User: The target is ribonuclease VapC from Alphaproteobacteria.

Target sequence: MVIDGSAIVAFLRGDAHAERIEALLDDSPACHISAVTMVECRALLLARFGEEMLREFEKLVERAGIIIRPFDRVQSALAFNAYRRFGRGCGHPAQLSLTDCAAYALARSLDVPLLYTGQDFALTDVEPALV

Starting minibinder: SDDEEDEEESERVLRRLERRARRGRALEDDEIREGIEVKERVERRGYLSPRLRELFLRIYRLAKRSGRYWILYELAKDVLEAFAGQ

The predicted pose of the binder on its target:
């Protein structure tokens, strides 16, 4: 499965889905995260919570065995196509950001579910990891 | 004193976090920041008081049992392990 930043934030905050997210991280044979999602999470967690939270996030990535995937030319095309279909300012209720589209693109390129929370991705055609 | 005031503030923060977690609600950003500040304060002092140790133990057990509050679990675990020899 591919991990979106919304699932990381929900997990760290103890959202209602946190137990299920932990179980998926523990039980999934392969967890992937886009390099674009990694920089987004690092910047967000540092800005909102400081160095300690960033350190805890790095420990989570290492201990869960999350594979950081490079953002390549195929994903660039997939992400742009997703932005045209579901992006902010495109008239679609999903209102995906460019970084959301990077997570979407990785999930589609690997043909695996996306682990996310909230409403935005639910309005797209991506397969959810939380059911 | 400044140390006594810091200790009382740390106790208030940890009790608040415990209540929030027991209620089964997501932590707010400022609650997470406050919890991190307590850990950093204890680490800077190099001392974990018996009262703060008890509060961290309660938070650790609650977070572990619920499987829900990763940041609380890790903060408490880090402090309890760092000061295990006290």
């Amino acid at each position: 499965m591919v991990i979106d930043g919304s699932a990381i934030v929900a997990f760290l905050r103890g959202d209602a889905h946190a137990e299920r997210i932990e179980a998926l991280l523990d039980d999934s044979p392969a967890c992937h995260i886009s390099a674009v999602t990694m920089v987004e999470c690092r910047a967000l967690l540092l800005a909102r919570f400081g160095e300690e939270m960033l350190r805890e996030f790095e420990k989570l990535v290492e201990r869960a065995g999350i594979i950081i995937r490079p953002f390549d030319r195929v994903q660039s095309a997939l992400a742009f196509n997703a932005y045209r279909r579901f992006g902010r300012g495109c008239g679609h209720p999903a209102q995906l950001s460019l970084t959301d589209c990077a997570a979407y693109a990785l999930a589609r390129s690997l043909d695996v579910p996306l682990l996310y929370t909230g409403q935005d991705f639910a309005l797209t055609d991506v397969e959810p990891a939380l059911v | 004193s400044d140390d006594e005031e810091d200790e009382e503030e740390s106790e208030r923060v940890l009790r608040r976090l415990e209540r929030r977690a027991r209620r089964g609600r997501a932590l707010e950003d400022d609650e997470i920041r406050e919890g991190i500040e307590v850990k950093e304060r204890v680490e800077r002092r190099g001392y974990l008081s018996p009262r703060l140790r008890e509060l961290f133990l309660r938070i650790y057990r609650l977070a572990k049992r619920s499987g829900r509050y990763w940041i609380l679990y890790e903060l408490a675990k880090d402090v309890l392990e760092a000061f295990a020899g006290q």

Advisor: All structures and binding changes here are computed predictions, not experimental observations.

User: Binder W70, in helix 4, rests against target F11, L12, L60 and R63. Which binds more tightly, the W70Y variant or the starting design?

Advisor: The variant, by prediction, so it becomes the current lead. Y70 keeps target F11, L12 and L60 but no longer leans on R63. A smaller aromatic ring may fit this hydrophobic patch more comfortably.

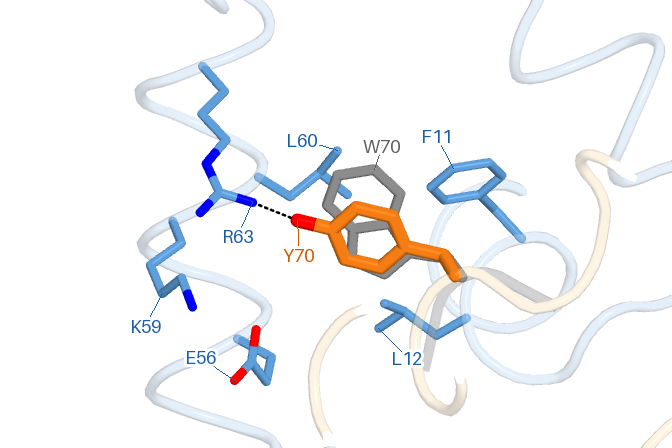
W70Y near target F11, L12, L60 and R63, with the old side chain gray, the new one orange and target residues blue. In every panel, a dashed line is a polar contact in that particular model; the text follows the consensus of the predictions, so the two can differ.

User: In binder helix 2, K39 forms a salt bridge with target E52 near target R55, while E40 just grazes E52. Could K39R/E40Q boost binding?

Advisor: No, predicted binding falls. R39 pairs with target E52 and E56, and Q40 hydrogen-bonds to E52, but binder D78 loses a salt bridge to target R55. That loss may offset the gains, though neither mutation is tested alone.

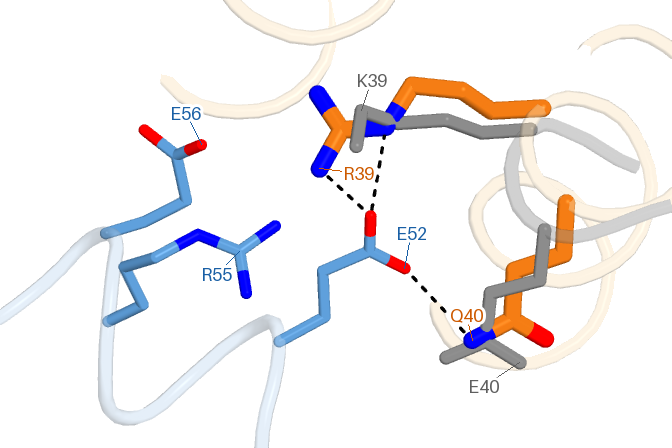
K39R/E40Q beside target E52, R55 and E56.

User: Binder R33, in helix 2, hydrogen-bonds to the backbone of target R48 and touches F49. After R33I, how well does the design bind?

Advisor: Less well than the current lead, the prediction suggests. The variant has no reliable placement on the target, but isoleucine's side chain cannot donate that hydrogen bond, a plausible cost.

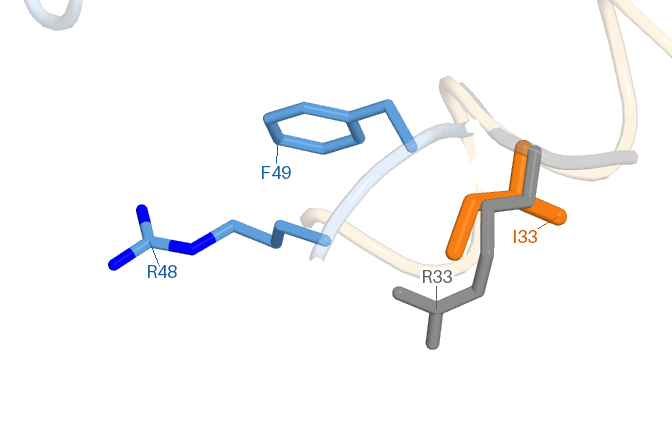
R33I beside target R48 and F49.

User: Binder I32, in helix 2, contacts target R13 and F49. Binder E74, in helix 4, lies against target E56 and pairs with K59 and R63. Would I regret ordering I32V/E74L?

Advisor: Probably; predicted binding gets far worse, and the bound arrangement is uncertain. Valine may shorten a useful hydrophobic contact, and leucine cannot form salt bridges, but their effects cannot be separated.

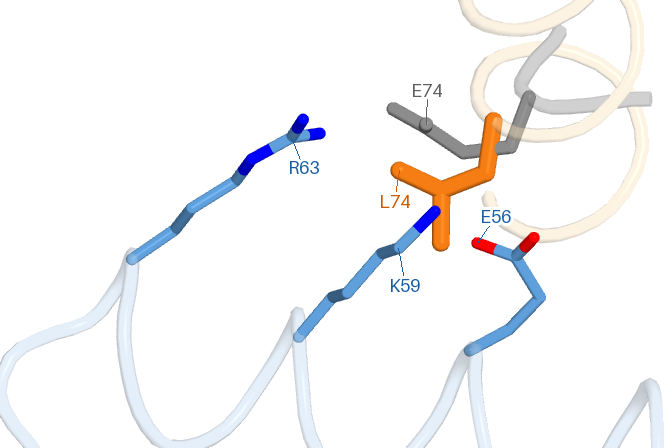
E74L beside target E56, K59 and R63.

User: Binder Y70 sits on target F11, L12 and L60. Compared with the current lead, does Y70F improve binding?

Advisor: No, modelled binding declines. F70 touches the same residues, so the contacts do not explain it. The tyrosine hydroxyl seems to matter, perhaps by suiting the patch's polar rim.

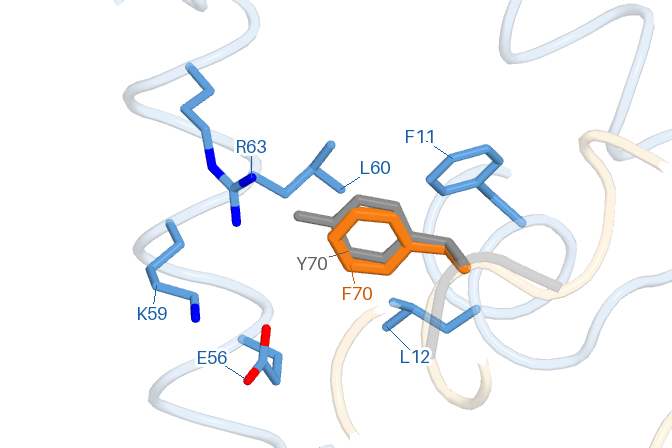
Y70F beside target F11, L12 and L60.

User: Binder Y69, in the loop before helix 4, lies against target G14. Where does Y69L land relative to the current lead?

Advisor: Below it in the predictions. L69 makes no lasting target contact, binder R68 stops resting on target G14, and binder D78 loses its bridge to target R55. A flat ring probably covers glycine's exposed backbone better than a branched chain.

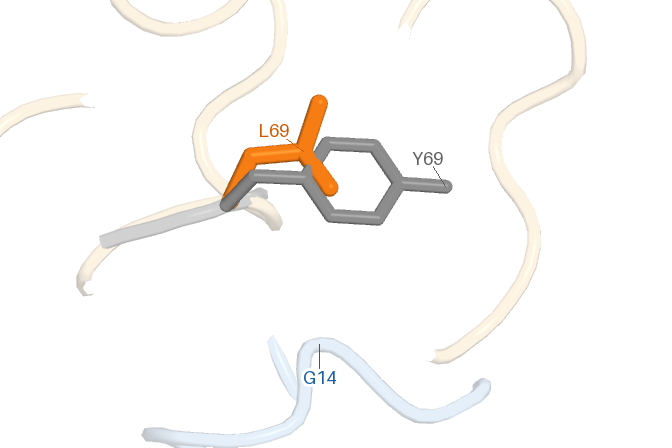
Y69L beside target G14.

User: Binder loop residue L27 hydrogen-bonds through its backbone to target R13. Binder D29, in helix 2, forms salt bridges with target R13 and R48 and touches F49. Which binds more tightly, L27Y/D29I or the current lead?

Advisor: The current lead, by a wide predicted margin. No dependable complex emerges for the variant. Removing the negative charge between the target arginines is a likely cause, though the bulkier Y27 could contribute.

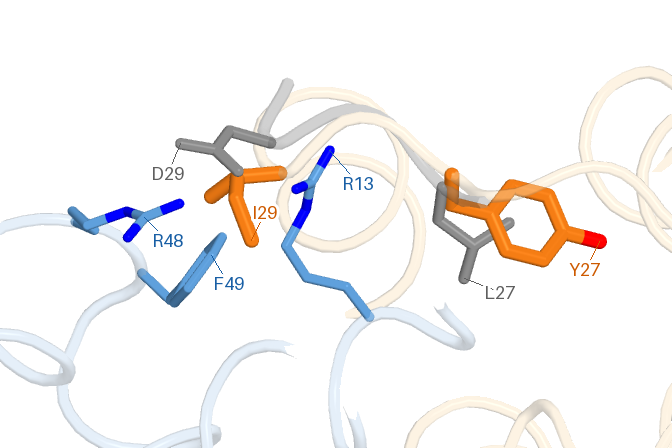
L27Y/D29I laid onto the earlier design's pose, near target R13, R48 and F49.

User: Could Y69T, replacing the binder ring that covers target G14, strengthen binding?

Advisor: No, it is expected to weaken binding greatly, and where the variant sits is unclear. As with leucine, losing the broad ring probably hurts, and threonine offers even less surface.

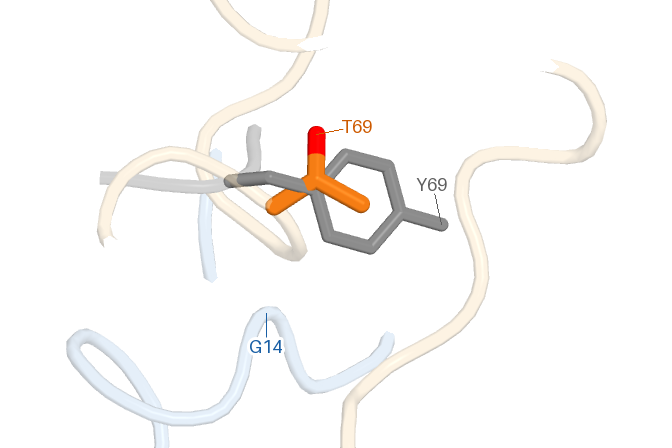
Y69T laid onto the earlier design's pose, near target G14.

User: In that same binder loop, G67 brushes target E19 and E22, while R68 hydrogen-bonds to the backbone of target G14 and D15. How well does G67K/R68T bind?

Advisor: Less well than the current lead, by prediction, with no trustworthy view of its contacts. Threonine probably cannot reach the backbone as arginine does, and replacing glycine may also strain the loop.

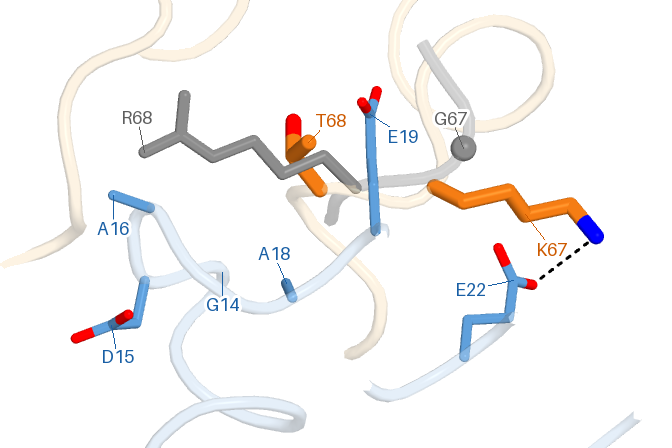
G67K/R68T near target G14, D15, E19 and E22.

User: Binder L27 holds target R13 through its backbone, and binder D29 pairs with target R13 and R48. Is L27Y/D29E an order I'd regret?

Advisor: Probably; computed binding is much worse, and the docking is unresolved. Keeping the negative charge is not enough here. Glutamate may be too long, or L27Y may be harmful in both variants containing it.

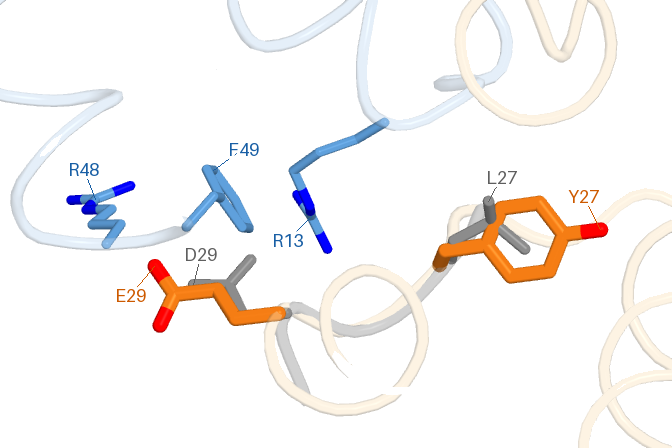
L27Y/D29E near target R13, R48 and F49.

User: D29R/Y70F changes the binder's acid between target R13 and R48 and its ring on target F11, L12 and L60. Does it improve on the current lead?

Advisor: No, predicted binding drops sharply, leaving no credible placement. Y70F is already unfavorable alone, and putting arginine between target arginines probably adds repulsion.

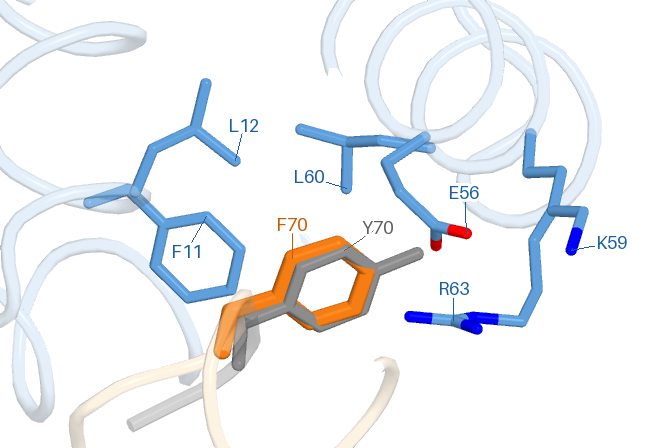
Y70F, from the D29R/Y70F variant, near target F11, L12 and L60.

User: Binder Y69 covers target G14. Binder D78, in helix 4, pairs with target R55 and K59, close to E52 and E56. Where does Y69G/D78E land?

Advisor: Far below the current lead in predicted binding, with its contacts uncertain. Losing the ring fits the other Y69 results, although the longer acid's share is unknown.

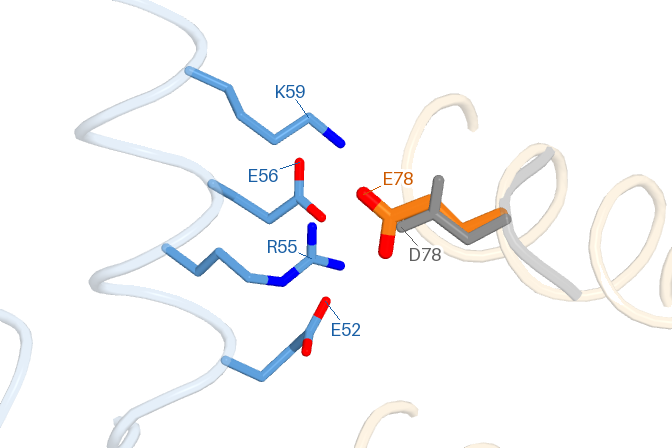
D78E laid onto the earlier design's pose, near target E52, R55, E56 and K59.

User: Binder E74 pairs with target K59 and R63 but presses against the similarly charged target E56. Which binds more tightly, E74R or the current lead?

Advisor: E74R is predicted to, and it is carried forward. R74 forms a salt bridge with target E56. Turning that repulsion into attraction apparently outweighs losing the old bridges, sitting near target K59, and breaking binder D78's link to target R55.

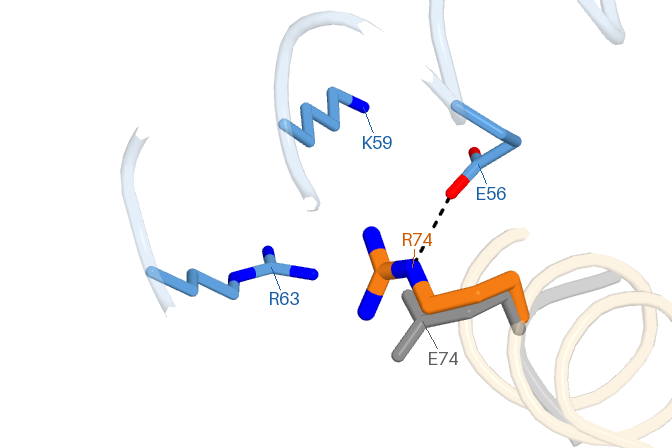
E74R beside target E56, K59 and R63.

User: Binder G35, in helix 2, and E54, in helix 3, have no stable target contacts. Could G35V/E54R boost binding?

Advisor: Yes, predicted binding rises, and both mutations join the current lead. Neither new residue engages the target steadily, so contacts offer no explanation. Valine might firm up the binder's helix packing, or the charge change might help.

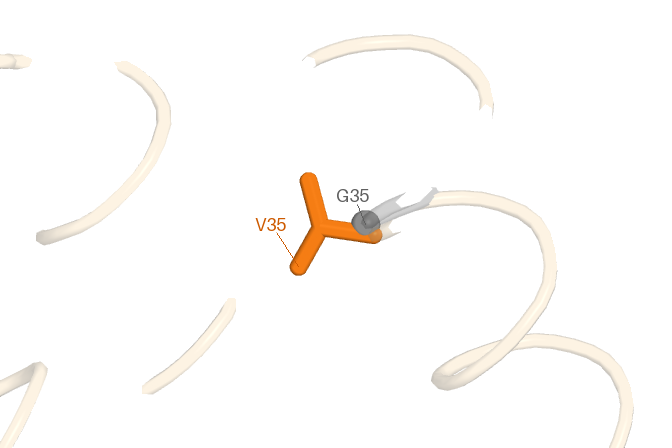
G35V, with no target residue close enough to be drawn.

User: Binder I32 nestles against target R13 and F49. After I32F, how well does the design bind?

Advisor: Far less well, according to the prediction. F32 keeps those partners and adds target L12 and M53, while binder I71 also reaches L12. More contact need not mean a better fit: the ring may crowd a site sized for isoleucine.

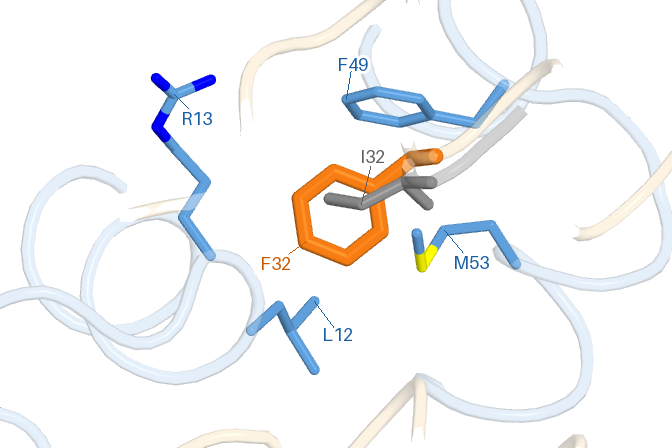
I32F among target L12, R13, F49 and M53.

User: Binder loop residue E28 skims target R13, and binder I36, in helix 2, rests on target E52. Would I regret ordering E28L/I36G?

Advisor: Probably; modelled binding worsens. L28 has no persistent contact, and G36 only grazes target E52 and M53. Binder I32 and R33 gain contacts, but Y70 loses target L12, and binder E40 approaches the like-charged target E52. Glycine may leave a gap and loosen the helix, though its effect is not isolated.

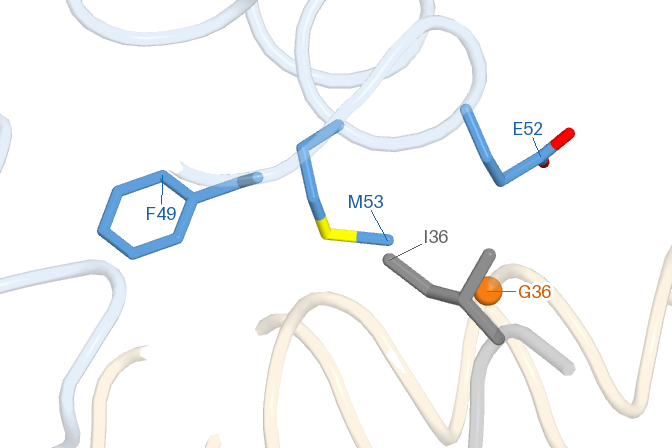
I36G near target F49, E52 and M53.

User: Binder V38, in helix 2, and F83, in helix 4, make no sustained target contact. Does V38L/F83Y improve on the current lead?

Advisor: Yes, predicted binding improves, and both mutations are kept. Neither residue settles against the target, but binder D78 gains a salt bridge with target K59. A subtle adjustment of the helices could be responsible.

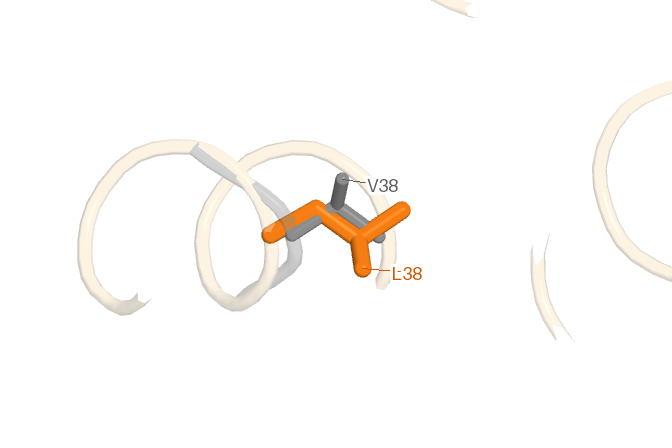
V38L, with no target residue near enough to be shown.

User: Which design is best overall?

Advisor: The one carrying G35V/V38L/E54R/W70Y/E74R/F83Y. It is predicted to bind far better than the start, with a confidently modelled interface.

Final sequence: SDDEEDEEESERVLRRLERRARRGRALEDDEIREVIELKERVERRGYLSPRLRRLFLRIYRLAKRSGRYYILYRLAKDVLEAYAGQ

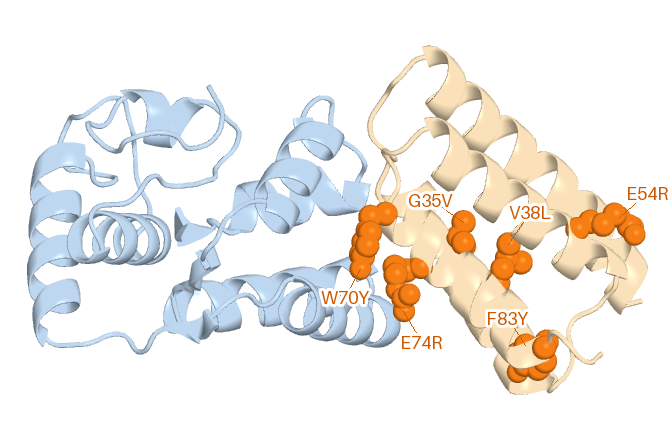
The final complex, with the target pale blue, the binder pale orange and side chains that differ from the start as orange spheres.

User: What does this target want from a binder?

Advisor: The predictions favor tyrosine at binder position 70, over tryptophan or phenylalanine, on target F11, L12 and L60, and arginine at 74 facing target E56. In the binder loop, they favor Y69's ring over target G14 and probably R68's long reach to the neighboring target backbone.

Around target R13, R48 and F49, the preferred binder keeps the backbone hydrogen bonds of L27, the short acid D29, the medium-sized hydrophobic I32 and the hydrogen-bond donor R33. Binder I36, I71 and L75 supply hydrophobic packing along target E52, M53 and E56, while binder K39 and D78 pair with target E52 and K59, respectively. Support for several of these comes only from paired mutations or the modelled structure.

Mutations away from the interface can help too. On the binder's contact face, the predictions argue against a bulky ring at 32, isoleucine at 33 and losing the ring at 69, and, less specifically, against disturbing L27 and D29 or putting glycine at 36.